# Interface replacements in a nanobody designed against a Streptomyces HNH protein

The starting design was a nanobody (VHH) that the modelling could not place reliably on its target, a Streptomyces protein containing an HNH endonuclease signature motif. All structures and binding effects described here were computed, not measured.

Target sequence, possibly a single domain: MSEPDYDFASDEPCGVHQRHTPKPSGTDLHHVWPKGMGGPDVAANKVPVCATGHQNIHRLLRALVATDGDVKPSFEKRFHPGEQKYARLGFERFKRGSL

Starting nanobody: QVQLQESGGGLVAAGGSLRLSCAASGNTFNLIIMGWYRQAPGKERELVASIMKFRPPNYADSVKGRFTISRDNAKNTVYLAMASLKPEDTAVYYCAALDVDDFDFYYYPLRNPDYWGQGTQVTVSS

Predicted complex (target, then binder):
């Protein structure tokens, strides 16, 4: 039996990571399909994310764009599962041109 | 580690057409945006058209409806089809590209390209 292991106040969630140690310094409102890639500025395209998660999502998204989604599994597995989820969702939205 | 090589420039009468090509070689998988700039004598270099991987192209207002940019990912080549050419289109045309590692997720279009070609002269006579 276990409860979620959070290191930050419950009213400052990270939509990407469920546990933070140490507590994140702040959260950004990440466009899942980034604005610079044509993503809409609407709530349905946004998730709150810690700075580390934001940077990691972008790093993986760059690799997904460069490889047309064929990143090496060994590289992708270095990222948190939430980072993988949102980077791939962002890539799919970008590629198809819609939410 | 990317080289850009333009071709297709030349002299053409007003109302005519030209097709520029820019072949990229080297480590080209990372090129998220390719595009064309132009520089007329005594003027600053200006963006003409750009095309982001997987997305529709973007154009300067002065060329919309007359110029078409396209990208052949298999050949790592970008093209600029220029129609209804005007004397005002006379310039050196430069191919440019941006690596995804230098891409700014917050701002579109092509900004601060990583790579430039040597340029190809387009001259449109009256």
């Amino acid at each position: 039996m276990s409860e979620p292991d959070y290191d930050f106040a419950s009213d400052e969630p990270c939509g990407v990571h469920q546990r933070h140690t140490p507590k994140p310094s702040g959260t950004d409102l990440h466009h899942v399909w980034p604005k610079g890639m044509g993503g809409p500025d609407v709530a349905a395209n946004k998730v709150p994310v810690c700075a580390t998660g934001h940077q990691n999502i972008h790093r993986l998204l760059r690799a997904l764009v460069a490889t047309d989604g064929d990143v090496k599994p060994s590289f992708e597995k270095r990222f948190h599962p939430g980072e993988q989820k949102y980077a791939r969702l962002g890539f799919e939205r970008f590629k198809r041109g819609s939410l | 580690q990317v080289q850009l090589q333009e071709s297709g420039g030349g002299l053409v009468a007003a109302g005519g057409s030209l097709r520029l090509s820019c072949a990229a070689s080297g480590n080209t998988f990372n090129l998220i945006i390719m595009g064309w700039y132009r520089q007329a004598p005594g003027k600053e270099r200006e963006l003409v058209a750009s095309i982001m991987k997987f997305r529709p192209p973007n154009y300067a207002d002065s060329v919309k409806g007359r110029f078409t940019i396209s990208r052949d990912n298999a050949k790592n080549t970008v093209y600029l089809a220029m129609a209804s050419l005007k004397p005002e289109d006379t310039a050196v045309y430069y191919c440019a590209a941006l690596d995804v590692d230098d891409f700014d997720f917050y701002y579109y279009p092509l900004r601060n390209p990583d790579y430039w070609g040597q340029g190809t002269q387009v001259t449109v006579s009256s």

Residues are numbered sequentially along each chain, not by an antibody scheme. All replacements were in the nanobody, and each candidate was built from and compared with the current lead, initially the starting design.

## 1. Positions 29 and 106

Serine in place of Phe29 (CDR1), with aspartate in place of Tyr106 (CDR3), was expected to enhance affinity. A defined pose emerged, with Ser29 grazing target Ala66 and Asp106 lying lightly against target Lys35, Gly36, His54 and His58. A carboxylate plausibly suited these basic and polar neighbours, although neither replacement could be credited alone. This candidate became the current lead.

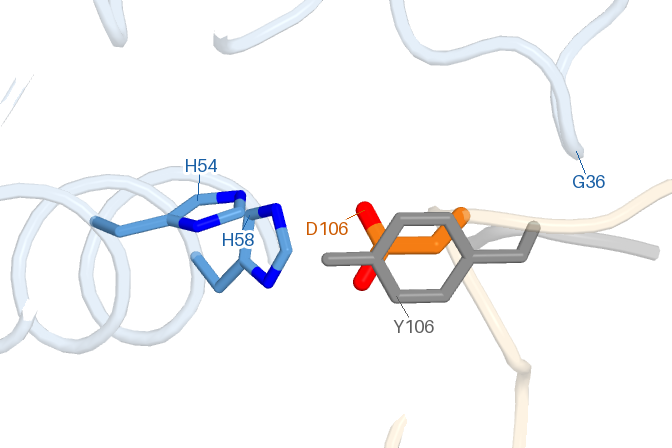
Aspartate in place of Tyr106 near Gly36, His54 and His58, with the old side chain gray, the new one orange and target residues blue. Throughout, dashed lines are the polar contacts of just the one model drawn; the text counts only contacts that most of the models share.

## 2. Position 55

With valine in place of Arg55 (CDR2), predicted affinity fell sharply. Arginine had packed against target Phe94, whereas the variant had no dependable pose. The short, branched valine probably could not reproduce arginine's reach along that ring.

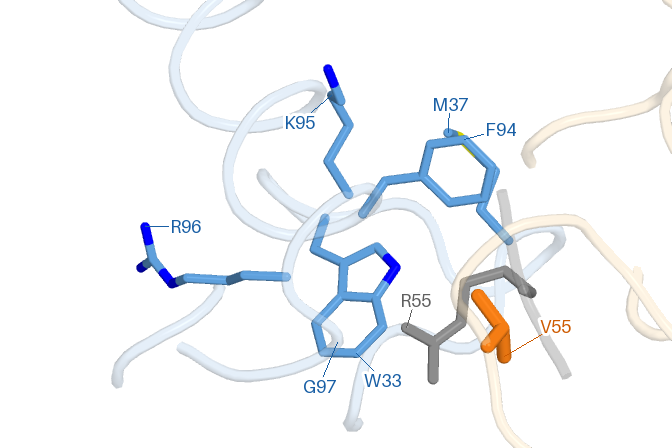
Valine in place of Arg55 near target Met37, Phe94 and Lys95.

## 3. Positions 55 and 108

Tryptophan in place of Arg55 and phenylalanine in place of Tyr108 (CDR3) were together predicted to be very harmful. Arg55 had lain on target Phe94, and Tyr108 on target Lys35, Gly36 and Gly38, but the variant could not be placed reliably. The rigid indole, the missing hydroxyl or both may have been responsible.

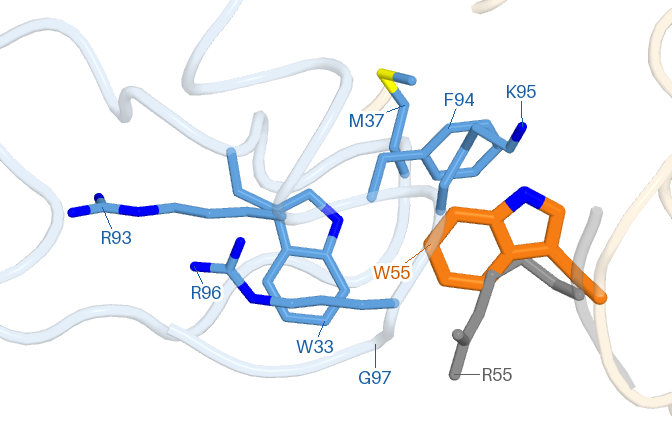
Tryptophan in place of Arg55 near target Trp33 and Phe94, overlaid on the earlier design's pose.

## 4. Positions 55 and 107

Histidine in place of Arg55, plus proline in place of Tyr107 (CDR3), was expected to reduce affinity greatly. No clear binding mode remained. Tyr107 had only brushed target Gly36, but proline could have distorted the loop, while histidine offered less reach toward target Phe94.

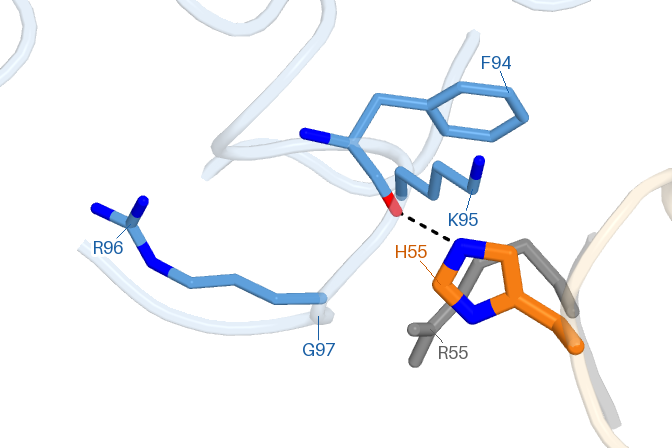
Histidine in place of Arg55 near target Phe94, Lys95 and Arg96.

## 5. Position 100

Isoleucine in place of Val100 (CDR3) was predicted to be helpful. Both residues made a backbone hydrogen bond to target Arg62 and packed against target Arg62 and Val65. The extra carbon may have filled this helical surface better, even though nanobody Ile32 lost its packing on Val65. The replacement was carried forward.

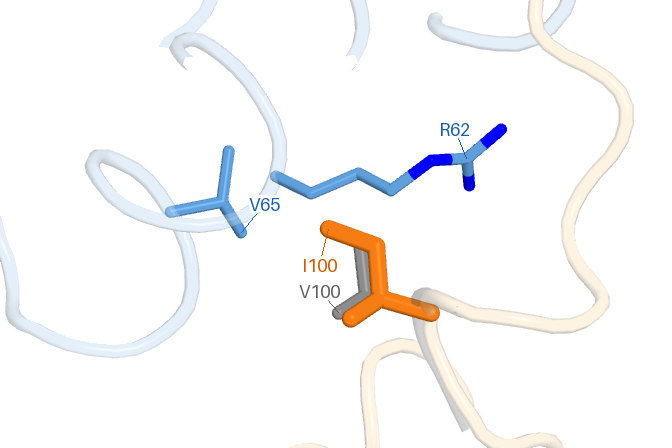
Isoleucine in place of Val100 beside target Arg62 and Val65.

## 6. Positions 105 and 109

Predicted affinity rose with leucine in place of Phe105 and serine in place of Pro109, both in CDR3. Leucine occupied the same largely nonpolar site, formed by target Pro34, Met37, His58, Leu61 and Arg62. It kept the backbone hydrogen bond with target Gly36 but not that with Lys35, and nanobody Phe103 stopped packing on Met37. Position 109 made no persistent contact before or after, so the contacts left the gain unexplained. Both replacements entered the current lead.

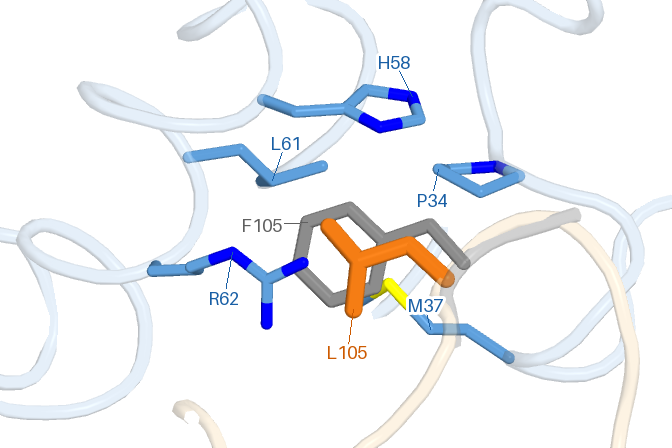
Leucine in place of Phe105 among target Pro34, Met37, His58, Leu61 and Arg62.

## 7. Position 106

Serine in place of Asp106 was expected to hurt. In the current lead, aspartate hydrogen-bonded to target His54; serine instead made a main-chain hydrogen bond with target Gly36. That bond apparently did not compensate for losing the longer, charged acceptor.

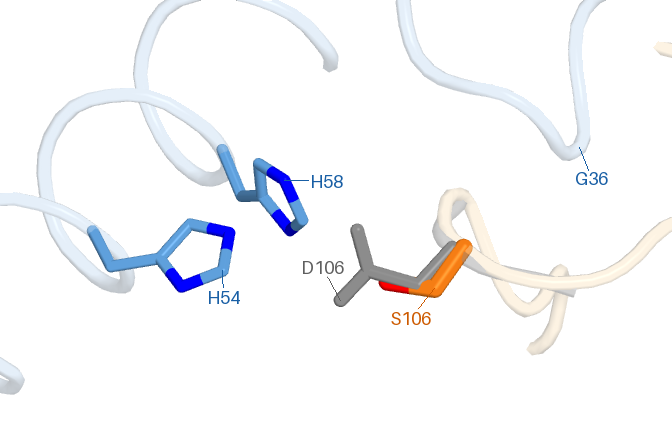
Serine in place of Asp106 near target Gly36, His54 and His58.

## 8. Positions 55 and 100

For histidine in place of Arg55 with leucine in place of Ile100, the predicted effect was strongly negative. Histidine retained the packing on target Phe94 and the hydrogen bond that arginine now made to its backbone, and leucine kept isoleucine's contacts. Elsewhere, nanobody Phe54 gained target Phe91, but nanobody Met52 and Leu105 lost target Met37 and Leu61, respectively. The altered side-chain shapes may have shifted the whole interface.

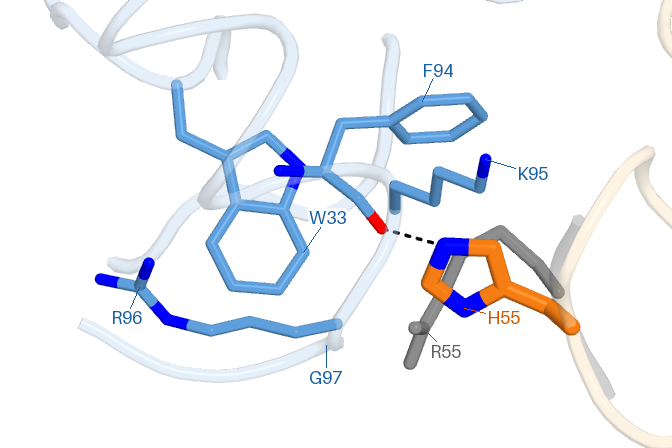
Histidine in place of Arg55 near target Trp33, Phe94 and Lys95.

## 9. Positions 55 and 103

Lysine in place of Arg55, combined with arginine in place of Phe103 (CDR3), made predicted affinity fall steeply. The pose became uncertain. Besides the Arg55 contacts with target Phe94, the lead had Phe103 resting on target Gly36 and bonding through its backbone to target Arg62. A new positive charge near Arg62 may have been unfavorable.

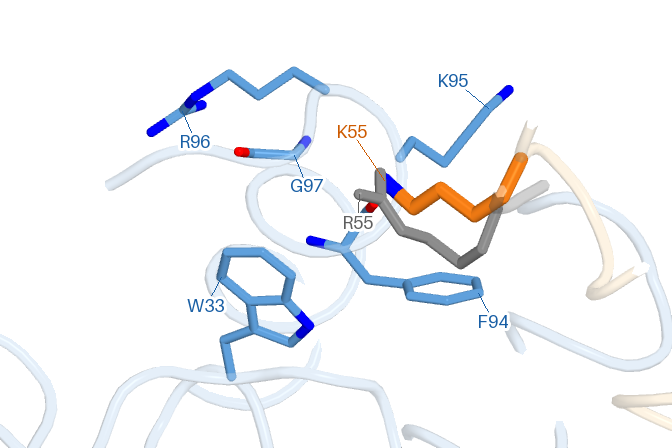
Lysine in place of Arg55 near target Trp33, Phe94 and Arg96.

## 10. Position 54

Isoleucine in place of Phe54 (CDR2) was expected to hurt severely. The phenyl ring had packed against target Val65, Asp68, Phe94 and Lys95, and without it no convincing pose was found. Hydrophobicity alone seemed insufficient at this broad site.

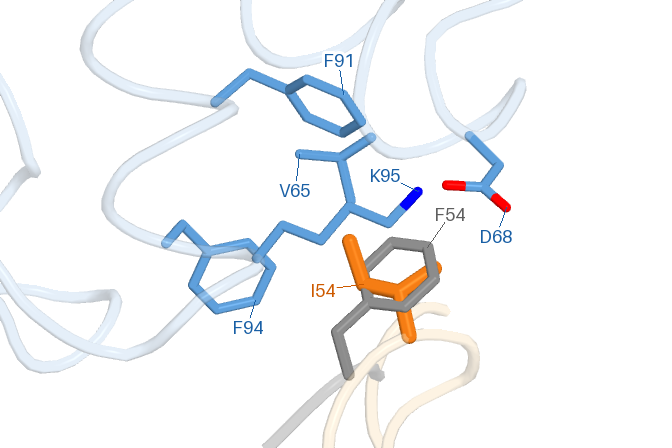
Isoleucine in place of Phe54 among target Val65, Asp68, Phe91, Phe94 and Lys95.

## 11. Position 54

Leucine in place of Phe54 was predicted to be very harmful. It contacted target Asp68, Phe91 and Phe94 but missed Val65 and Lys95, while nanobody Leu105 lost target Leu61. Both aliphatic substitutes thus suggested that a large, flat ring was needed to span the site.

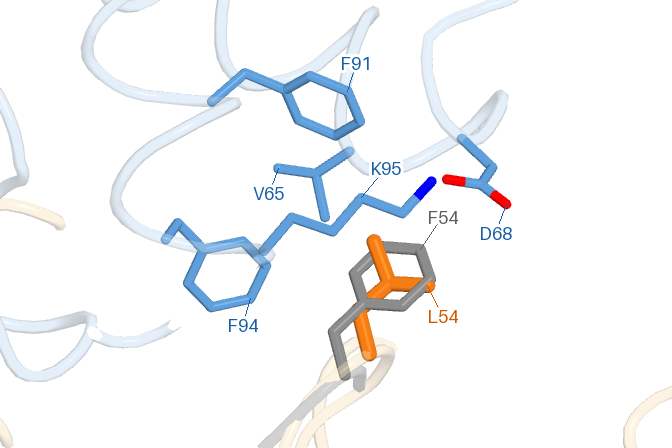
Leucine in place of Phe54 among target Val65, Asp68, Phe91, Phe94 and Lys95.

## 12. Positions 30 and 105

Phenylalanine in place of Asn30 (CDR1) and glutamine in place of Leu105 were expected to reduce affinity greatly. Asparagine had skimmed target Ala66, whereas phenylalanine packed on both Ala66 and Arg62. Glutamine left leucine's nonpolar site and merely grazed target Gly36, plausibly because its amide was costly to bury.

The interface also rearranged. Nanobody Asp99 formed a salt bridge with target Arg62, and nanobody Ile32 and Phe103 gained packing. However, nanobody Ile100 lost its packing, and Lys53 its hydrogen bond to the target Val65 backbone.

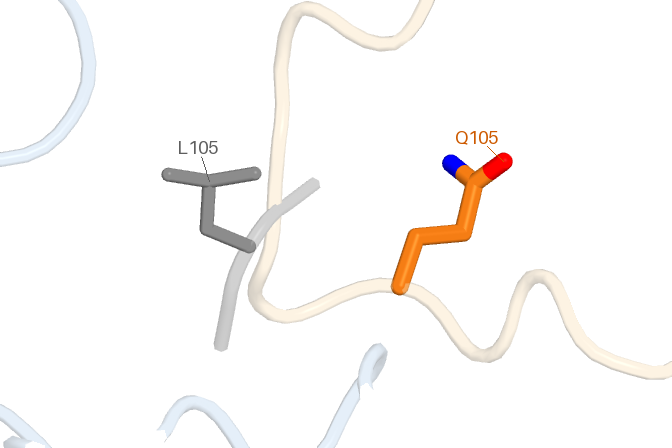
Glutamine in place of Leu105, with the old binder overlaid on the new pose and no target residue close enough to draw.

## 13. Positions 103 and 105

The predicted effect of valine in place of Phe103 with alanine in place of Leu105 was strongly negative. The variant lacked a reliable pose. Shrinking both side chains probably removed too much of the surface covering target Gly36 and the site around Met37 and Leu61.

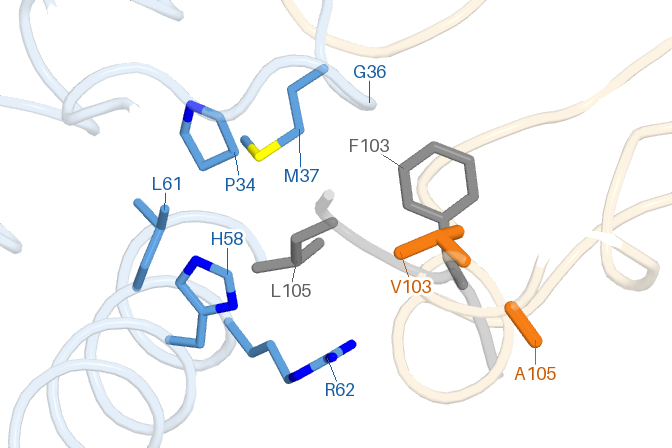
Valine in place of Phe103 and alanine in place of Leu105 near target Gly36, Met37 and Leu61, overlaid on the earlier design's pose.

## 14. Positions 29 and 105

Predicted affinity fell with phenylalanine in place of both Ser29 and Leu105, restoring the starting residues. Contacts at both positions were unchanged, and nanobody Phe103 regained target Met37, so the contacts did not explain the decline. At least one of the smaller residues appeared preferable.

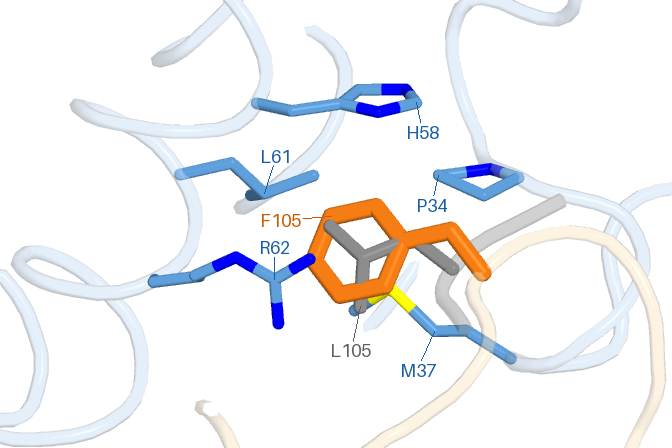
Phenylalanine in place of Leu105 among target Pro34, Met37, His58, Leu61 and Arg62.

## 15. Position 30

Serine in place of Asn30 was predicted to be harmless, with no clear gain. Each small polar residue made only glancing contact with target Ala66, consistent with a peripheral position. The current lead kept asparagine.

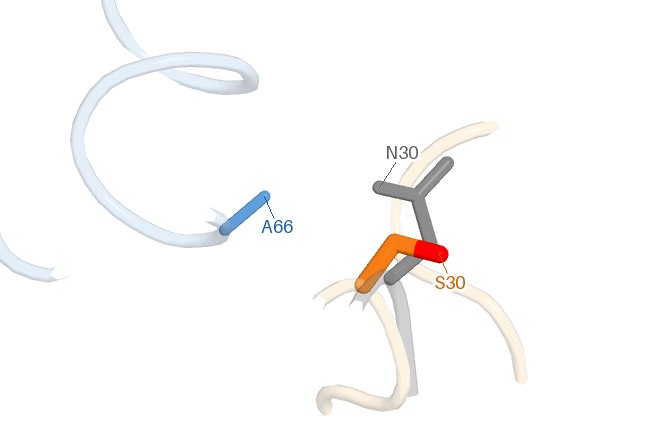
Serine in place of Asn30 beside target Ala66.

## 16. Position 108

Lysine in place of Tyr108 was expected to reduce affinity. Tyrosine had packed on target Gly36, but lysine only brushed Gly36 and Lys35, and nanobody Leu105 lost target Leu61. A flexible cation probably covered the exposed glycine backbone poorly and may have been repelled by Lys35.

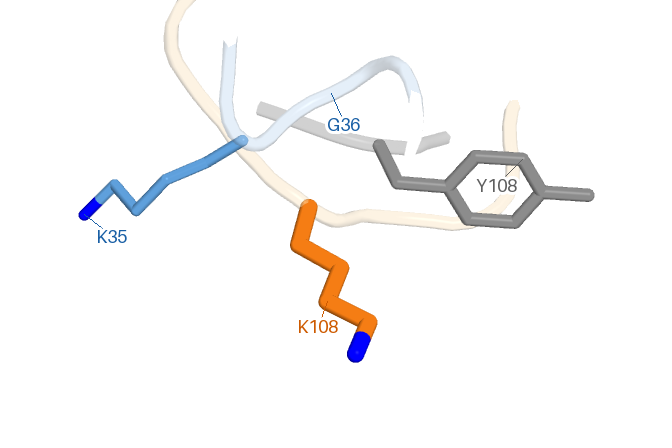
Lysine in place of Tyr108 beside target Lys35 and Gly36.

## 17. Positions 103 and 107

Serine in place of Phe103, together with tryptophan in place of Tyr107, was expected to hurt badly. No trustworthy pose was obtained. Since Tyr107 had only skimmed target Gly36, removing the Phe103 ring that packed there seemed the likelier cause, though the added bulk of tryptophan could not be excluded.

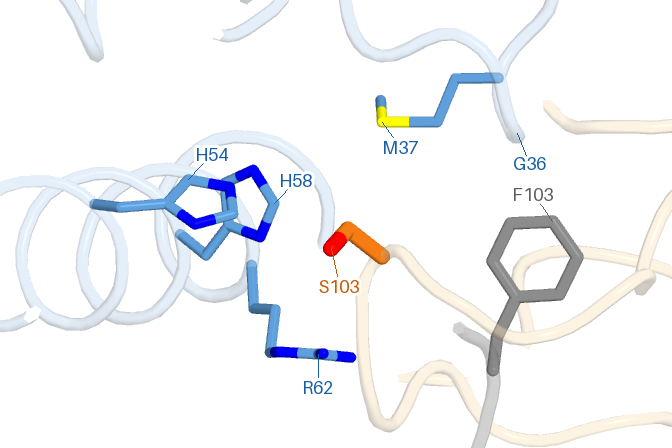
Serine in place of Phe103 near target Gly36, Met37 and Arg62, overlaid on the earlier design's pose.

## 18. Position 55

Lysine in place of Arg55 was predicted to be harmful. It preserved the packing and backbone hydrogen bond at target Phe94, but nanobody Met52 lost target Met37. Charge alone apparently could not substitute for arginine's long, flat-ended side chain. The loss was smaller than in candidate 9, suggesting that Arg103 had added to the damage there.

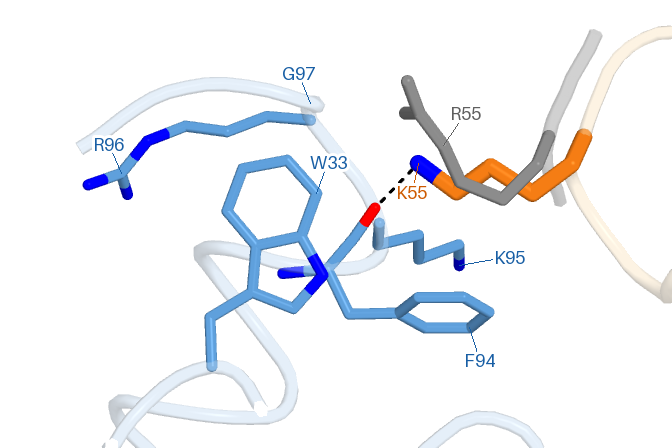
Lysine in place of Arg55 near target Trp33, Phe94 and Lys95.

## The resulting design and the target's preferences

Candidate 6 was the best overall, carrying Ser29, Ile100, Leu105, Asp106 and Ser109. Its predicted affinity was far above that of the starting design, although its modelled interface was only moderately certain.

Final sequence: QVQLQESGGGLVAAGGSLRLSCAASGNTSNLIIMGWYRQAPGKERELVASIMKFRPPNYADSVKGRFTISRDNAKNTVYLAMASLKPEDTAVYYCAALDIDDFDLDYYSLRNPDYWGQGTQVTVSS

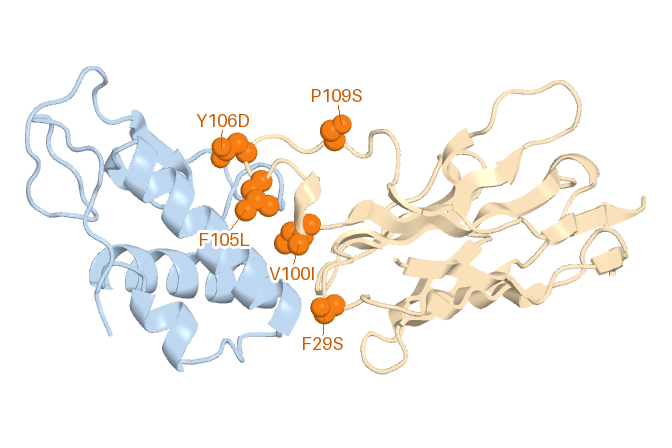
The final complex, with the target pale blue, the nanobody pale orange and side chains that differ from the start as orange spheres.

In CDR2, the predictions favored an aromatic ring at position 54, spanning target Val65 to Lys95, and arginine at 55 against target Phe94. Nanobody Met52, packing on target Met37 and Phe94, and Lys53, bonding to the target backbone at Val65 and Ala66, supported these contacts but were never varied.

In CDR3, they favored isoleucine at 100 against target Arg62 and Val65, a substantial hydrophobe such as leucine at 105, aspartate at 106 for target His54, and rings at 103 and 108 over target Gly36. The evidence for 103 and 105 came only from paired replacements.

The predictions argued against aliphatic residues at 54, any tested substitute for Arg55, small or polar residues at 103 and 105, serine at 106, and added positive charge near target Lys35 or Arg62.